Biochemist: The target is 3-oxoacyl-ACP reductase from Actinomycetota: MAEALGMPSAVMDVCDTGALPAAVEEAAIALDGIDGLVHAAGRVLPEPVGAYTEESWDAVLDVNLRAQALLTQLLLPHLEKAAADGGSPAVVGISSIEGLAANPFIPAYCASKAGLLGMTRSMAAQLGPLGIRVNAVCPGFIHTPMLQIALDVEEIRASFEQAAPMGRLGQPQEVAAAVAFLMSPKASFITGTQLVVDGGVTSRHA

The starting binder is an antibody Fv: VH: QVQLVQSGAEVKKPGASVKVSCKAFGYNFLDFGLHWVRQAPGQGLEWVGWIYPEYGNIRYAQKFQGRVTMTRDTSISTAYMELSRLRSDDTAVYYCARDLPYFYFTLASWGQGTMVTVSS VL: DIQMTQSPSSVSASVGDRVTIACQASQYVNDYVNWYQQRPGKAPQLLIYKASNLRSGVPSRFSGSGSGTDFTLTINSLQPEDFATYYCQQVLILPPTFGGGTKLEIK

Predicted complex (target, then binder):
């Protein structure tokens, strides 16, 4: 998750909410403090209206939205210490262009990604006075292992490439660069916003 | 490349149950929705239901609710449709079909069909 | 449920003819309509998805059009292998529903 950013990191299972406090404390010891969080875990299920249940809905929301809220809260003392020590602590959530524009048949996913943007604004307003920045990145169609399943279908690959004015898929490194910028002191006056990395998919008139 | 191979024809009496299998080849079984569609002799196509194998979430057409059960065994990439309390008007060819990601519910790959005959 | 009404229910045509099949949805379905070809004794095969997109490998003599409630499948320069039954299907609202089919017979 955070390895692509070139920063100290730890991996934990965000679905096991009972284990999160202990995992955070172990990460804090292993990293000699924590000065940032990148939440990149995500889940999508085909859940059109008429086909979702409370359980399948929650399966998406728990990973994509609740986990970031819980992790940010658990990390708060560590982020405060980093700011007090003269650092530049930051939180970045990985949203999606689906949080900005709709795709049918995945309402729980879209809700979770849009909700992440609202949560980002509220947390940034609260944590800004503490020197902690909170932002989101909204990727478009990125050539990832998760997307590769769909990309093996020629018709789908062509559709995704044509959706972007840049005429291609994004690469994971291009999203990582945006995340690294938002995590860095170079983004010192940037909080409460989202950075769209989609090759122009959402910015053009459909 | 994508191939869905269904179990063989069945002859059943009214009131019995039937379980049709659909084994997937050539793709990751977990990542695509799988549908069941039936066709009575000389008739059109009728959607029976859908399962998403990774999570196991399902939906049945209202007509079949209470009589149909869709399951899967992810270890052998196989889906199942069981229809109970069979009637003569359940006589049909039962197809499994894989949808497309992103173009959900678009049935791009079909099994060969399983004839189920219900007669006394 | 959304009813899909296909017309005609059957048509006879000669090789080389142009054939048009209509499909009308009982309510707005945008462009979420697919077309399938079913040859006698065979499973259906996807021809067109999302109203107008040809599946890879489908001959260019097939085309689809429409949006909203009215959709058409057109076969230009009919070939002997096009003898089949054709179904439209809407996929916007569950349950996904099929038209009644159009049987194309080659003279």

Where do they meet?

Structural biologist: I'll mark the binder's heavy and light chains H: and L:, leave target residues unprefixed, and number each chain sequentially. CDR-H2 lies against R43, L45 and P46 in a target loop and the helix bearing E55, S56 and A59. CDR-H3 reaches from P46 and F105 across to V153 and I156. The light chain meets A51, P104, F105 and E155. Every structure and effect on binding here is a computed judgment from a predicted interface, not a measurement.

Biochemist: What happens to binding with H:R59T/L:L94W?

Structural biologist: It likely goes up, making this the current lead. H:T59 gives up the arginine's hydrogen bonds to the G50 and Y52 backbone, while L:W94 lies against P48 and A51, where leucine met G50 and A51. A broad ring against proline may repay the lost bonds, but neither mutation is tested alone.

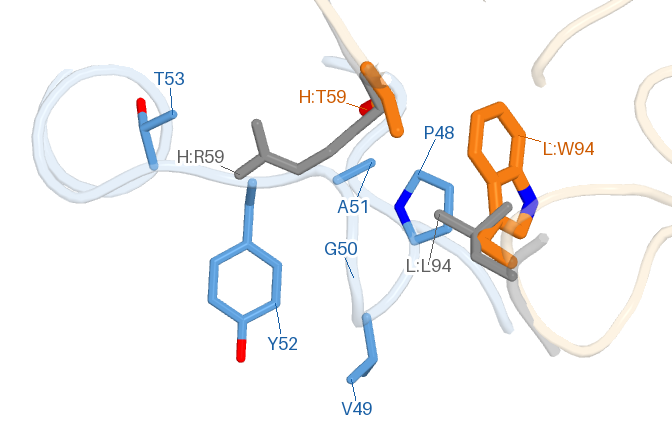
L:L94W and H:R59T near P48, G50 and A51, with old side chains gray, new ones orange and target residues blue. Here and below, any dashes link polar atoms that lie close in one sampled model; the text goes by what most predictions agree on, which may be fewer bonds.

Biochemist: Is H:Y52V/H:N57G/L:Y49R harmful or helpful to the complex?

Structural biologist: Very harmful, by prediction. In the current lead, H:Y52 rests on L45 and P46, H:N57 grazes P46, and L:Y49 lies against E155. The candidate has no reliable placement, so I can only infer that losing the aromatic surfaces matters.

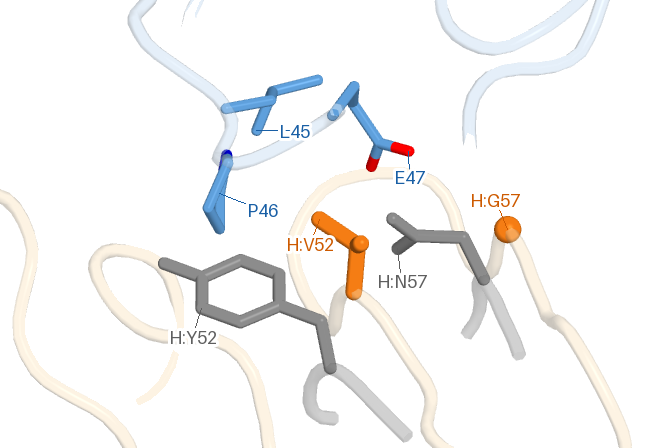
H:Y52V and H:N57G beside L45, P46 and E47.

Biochemist: I need something at least as good as the current lead. Does H:D31L/H:F32R clear that bar?

Structural biologist: No, it is predicted to fall short. H:L31 keeps the contact with I149, and H:R32 hydrogen-bonds to the backbone of that residue, which the phenylalanine only brushed. Farther off, however, H:Y55 loses S56 and its bond to the E55 backbone, which may offset the gain.

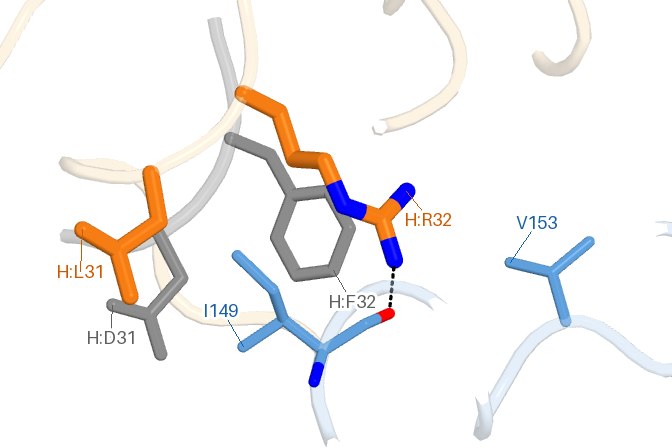
H:F32R and H:D31L beside I149 and V153.

Biochemist: Which way does binding move with H:Y55N/L:Y32D/L:W94P?

Structural biologist: Sharply downward in the prediction, with no trustworthy pose. The candidate strips the rings from H:Y55 against L45 and the E55 helix, L:Y32 against P104 and F105, and L:W94 against P48 and A51. Lost packing is plausible, though I can't divide the blame.

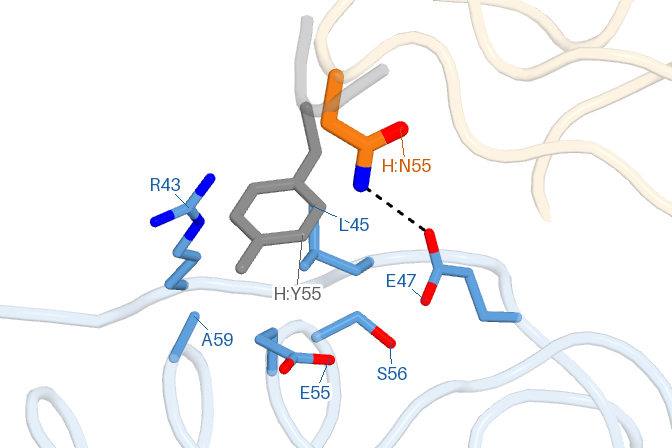
H:Y55N with L45, E47, E55 and S56.

Biochemist: True or false: H:W50I/H:Y55N would favor binding.

Structural biologist: False; it is expected to disfavor binding strongly. H:W50 covers P46 in the current lead, and H:Y55 covers L45 and the adjoining helix. Smaller side chains may leave those surfaces bare, but the complex is too uncertain to show new contacts.

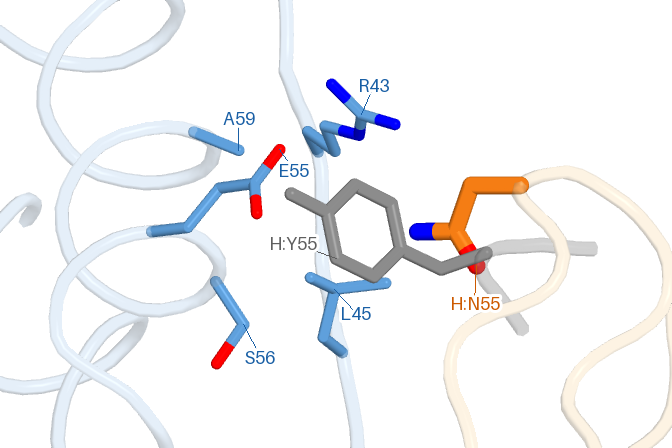
H:Y55N with L45, E55, S56 and A59.

Biochemist: Would you expect H:Y55F/L:W94I to help the binder engage?

Structural biologist: No, predicted engagement seems unaffected, so the current lead stays. H:F55 loses the hydrogen bond to the E55 backbone but still sits against L45, E55, S56 and A59, suggesting the hydroxyl is dispensable. L:I94 keeps P48 and lets go of A51.

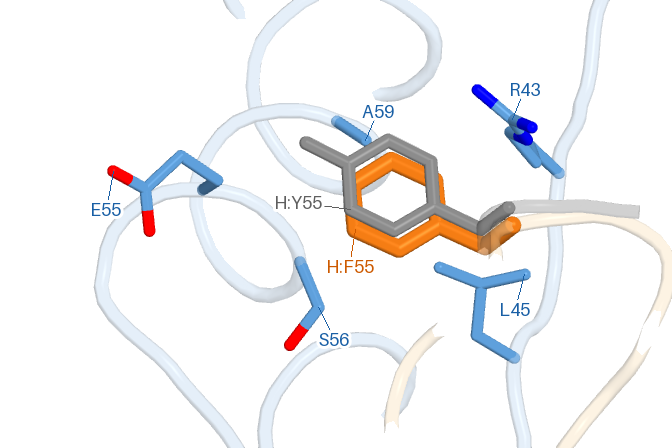
H:Y55F among L45, E55, S56 and A59.

Biochemist: What does H:Y55K/L:Y32F do to binding?

Structural biologist: It likely drops a long way. H:K55 gives up the tyrosine's packing and brings a positive charge close to R43, probably repelling it. Meanwhile L:F32 keeps P104, but both it and L:L92 lose F105.

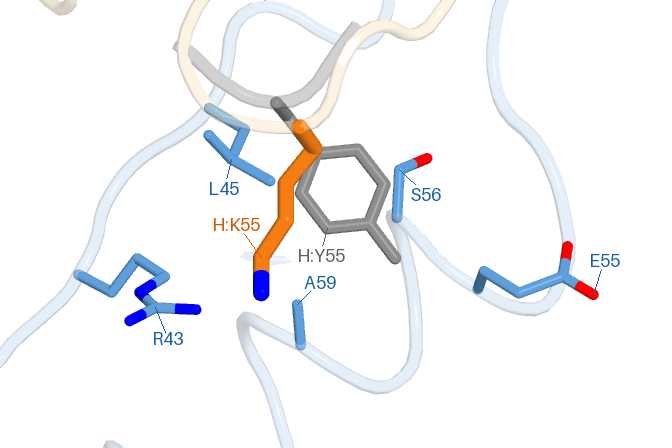
H:Y55K near R43, L45 and E55.

Biochemist: Does H:F32L/L:Y32F help or harm the complex?

Structural biologist: It is predicted to harm it. H:L32 meets I149 more fully than before, and L:F32 retains P104 and F105, so the local contacts don't explain it. The binder does shift, and H:Y102 leaves V44, L45 and P46 for F160.

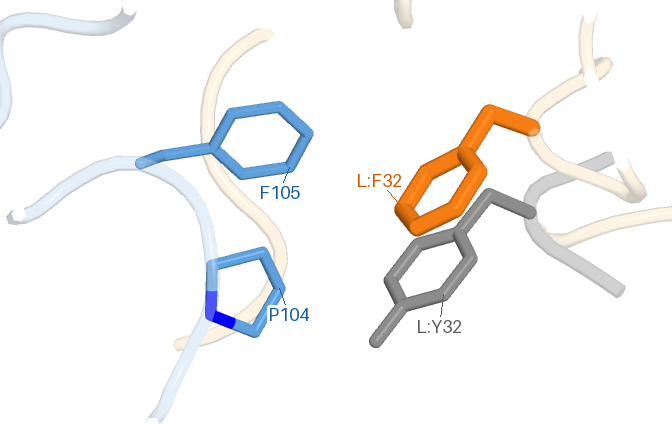
L:Y32F beside P104 and F105.

Biochemist: Does H:F103M/L:S56N at least match the current lead?

Structural biologist: No, its modelled binding is weaker. H:F103 rests against I156 and F160, whereas methionine only skims I156 and S159. L:N56 turns a glancing contact with E155 into packing and a backbone hydrogen bond, apparently too little to replace the ring's hydrophobic contact.

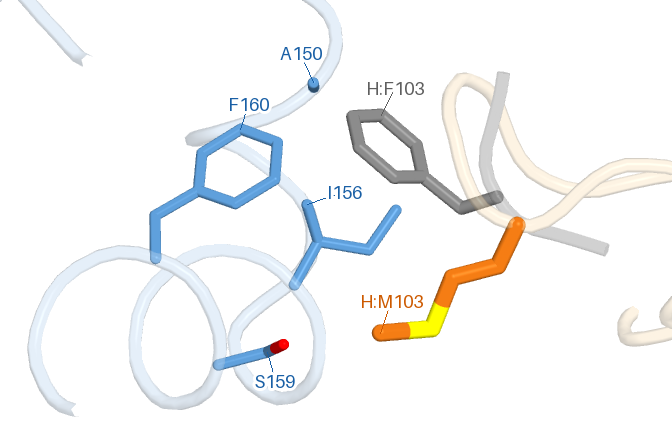
H:F103M near I156, S159 and F160.

Biochemist: In which direction does H:N57D/L:Y32N take binding, if any?

Structural biologist: Steeply downward, as computed, and no dependable pose emerges. H:N57 only grazes P46 in the current lead, while L:Y32 covers P104 and F105. Asparagine is probably a poor partner for that nonpolar patch, although the new charge at H:57 could also contribute.

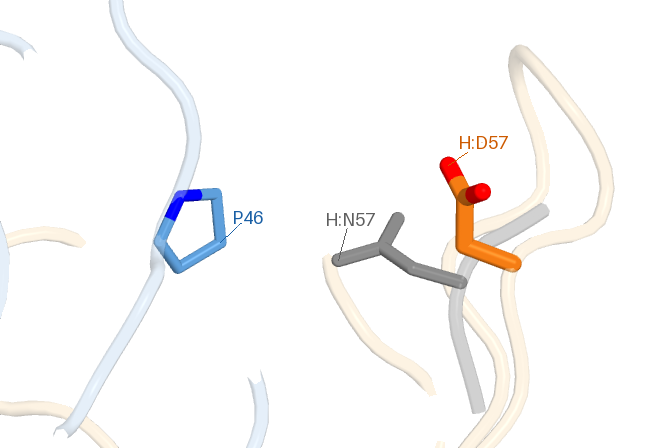
H:N57D near P46, with the candidate laid onto the earlier design's pose.

Biochemist: True or false: H:Y55S/L:S56N would favor binding over the current lead.

Structural biologist: False; predicted binding is about the same, and neither mutation is kept. H:S55 loses the ring's packing but hydrogen-bonds to E47, as does H:N57. L:N56 adds hydrogen bonds with E154 and E155. These polar contacts may compensate, so a ring at H:55 isn't indispensable.

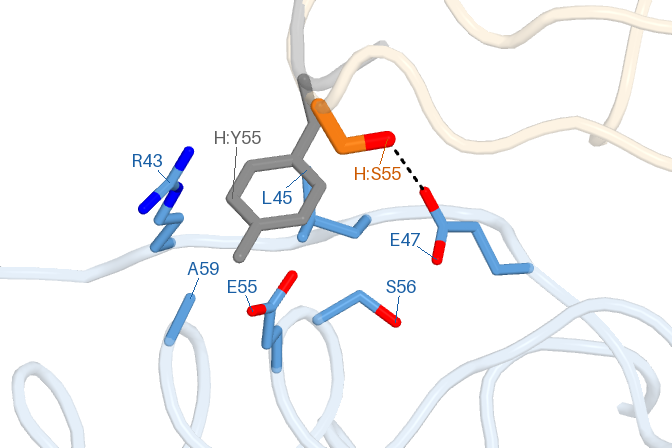
H:Y55S near L45, E47 and E55.

Biochemist: Should H:Y55F/H:L100F/H:F103Y help engagement?

Structural biologist: Yes, it is expected to help, and it becomes the current lead. H:F55 preserves the tyrosine's packing, H:F100 puts a larger hydrophobic face where leucine met V153 and I156, and H:Y103 keeps I156 but loses F160. Neighboring H:Y102 leaves the P46 loop, picks up F160 and hydrogen-bonds to N103. The gain can't be assigned to any one mutation.

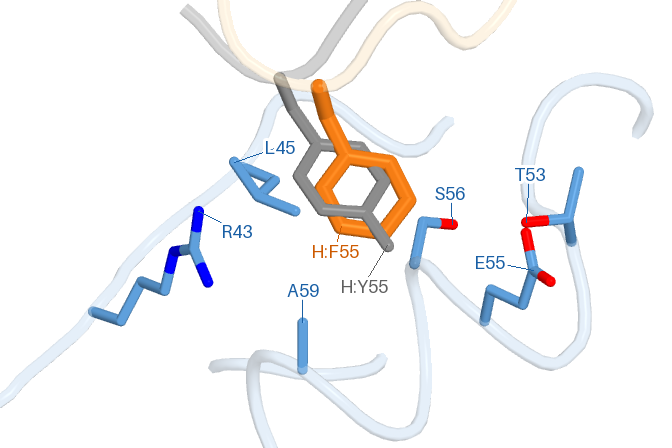
H:Y55F with L45, E55, S56 and A59.

Biochemist: What happens to binding with H:D99S/H:A108D?

Structural biologist: It likely rises, and both mutations join the current lead. Neither original residue touches the target steadily, nor does H:S99, and H:D108 sits near the like-charged E155, so their own contacts don't explain it. The effect may be indirect: the binder shifts, H:F32 reaches V153, H:F100 reaches I149, and H:N57 hydrogen-bonds to the P46 backbone.

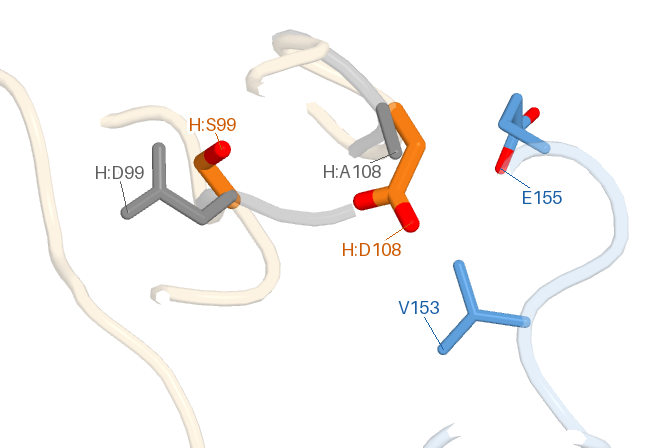
H:A108D and H:D99S with V153 and E155.

Biochemist: Is H:Y104I/H:F105Y helpful or harmful?

Structural biologist: The prediction is very harmful. H:I104 settles against P46, P48 and F105, where tyrosine only brushed F105 and I156, while H:Y105 keeps P48 but loses F105. The pose moves, and H:F100 comes away from I149 and A150. The added local packing may come at the expense of the loop's overall fit.

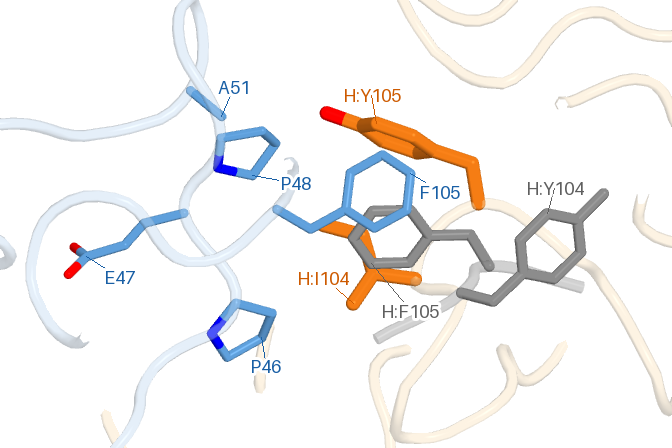
H:Y104I and H:F105Y near P46, P48 and F105, with the old binder laid onto the new pose.

Biochemist: Is H:F55N/H:D108R at least as good as the current lead?

Structural biologist: No, it is predicted to bind less well. H:R108 replaces a like-charge pairing with salt bridges to E154 and E155, but L:R55 loses its own bridge to E155. H:N55 makes only glancing contact with L45, E47 and S56 in place of the ring's packing. Those losses seem to outweigh the new bridges.

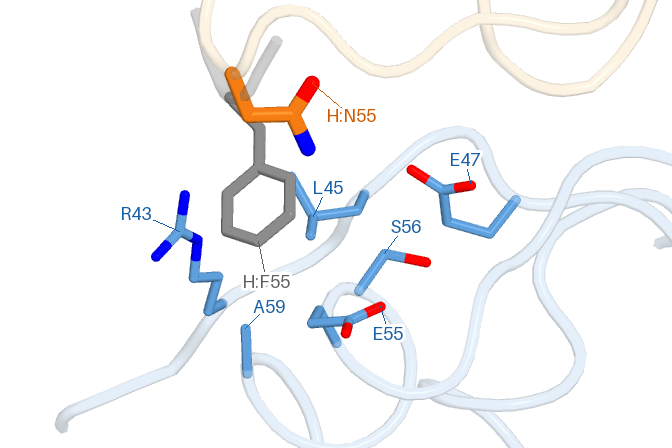
H:F55N near L45, E47 and S56.

Biochemist: Which way does binding go with H:F55R/L:Y49K?

Structural biologist: Far downward, by prediction. H:R55 keeps L45 but leaves the helix and approaches R43, which loses its salt bridge to H:E54. As with lysine there, repulsion is a reasonable inference. L:K49 also trades the tyrosine's contact with E155 for a hydrogen bond to the E154 backbone.

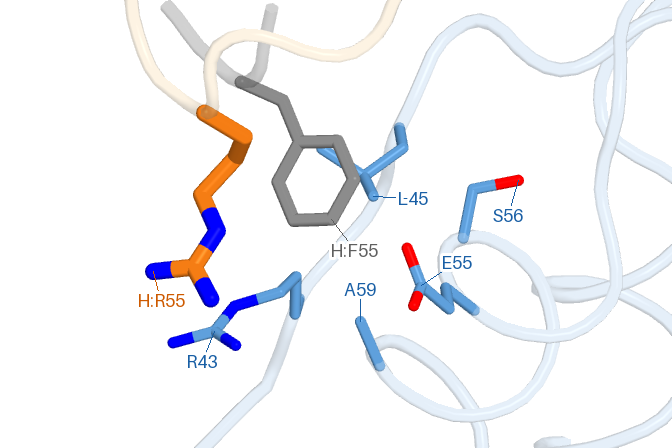
H:F55R near R43, L45 and E55.

Biochemist: True or false: H:F32V/H:Y103M/L:W94I would favor binding.

Structural biologist: False; it is expected to weaken it. H:V32 keeps I149 but loses V153, H:M103 lets go of N103, I156 and F160, and L:I94 holds A51 without P48 or G50. The binder shifts too. Each replacement covers less than its ring did, which probably explains the decline.

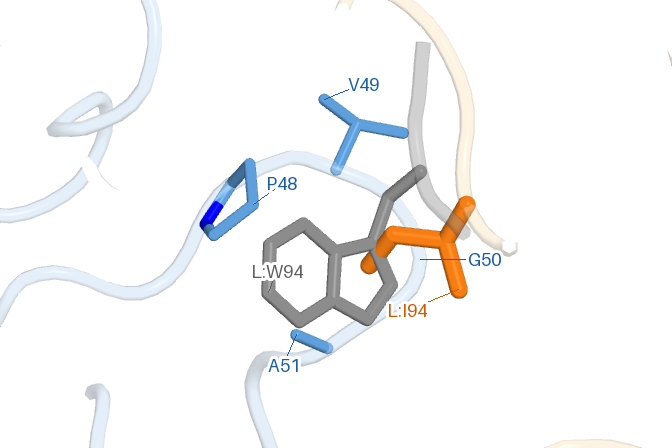
L:W94I beside P48, G50 and A51.

Biochemist: Which design comes out best overall?

Structural biologist: The one carrying H:Y55F/H:R59T/H:D99S/H:L100F/H:F103Y/H:A108D/L:L94W. It is predicted to bind far better than the start, with moderate confidence in its interface: VH: QVQLVQSGAEVKKPGASVKVSCKAFGYNFLDFGLHWVRQAPGQGLEWVGWIYPEFGNITYAQKFQGRVTMTRDTSISTAYMELSRLRSDDTAVYYCARSFPYYYFTLDSWGQGTMVTVSS VL: DIQMTQSPSSVSASVGDRVTIACQASQYVNDYVNWYQQRPGKAPQLLIYKASNLRSGVPSRFSGSGSGTDFTLTINSLQPEDFATYYCQQVLIWPPTFGGGTKLEIK

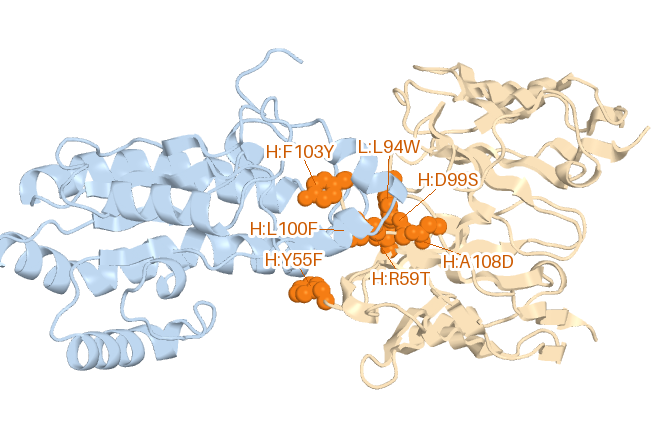
The whole final complex, with the target pale blue, the binder pale orange and side chains that differ from the start as orange spheres.

Biochemist: So what does this target want from a binder?

Structural biologist: The predictions favor aromatic side chains over its nonpolar patches: H:W50, H:Y52 and H:Y102 around P46, H:F105 and L:W94 on P48, L:Y32 on P104 and F105, and H:F32, H:F100 and H:Y103 along the stretch from I149 to F160. At H:55 they favor phenylalanine or tyrosine, though serine is tolerated alongside new polar contacts. Charged partners complete the modelled interface, H:E54 with R43 and L:R55 with E155.

They argue against a positive charge or asparagine at H:55, methionine at H:103, small polar residues at L:32, and removing the rings around P46. Because the mutations all come in groups, these preferences are inferences. An extra salt bridge or closer packing is best judged by what it displaces across the rest of the interface.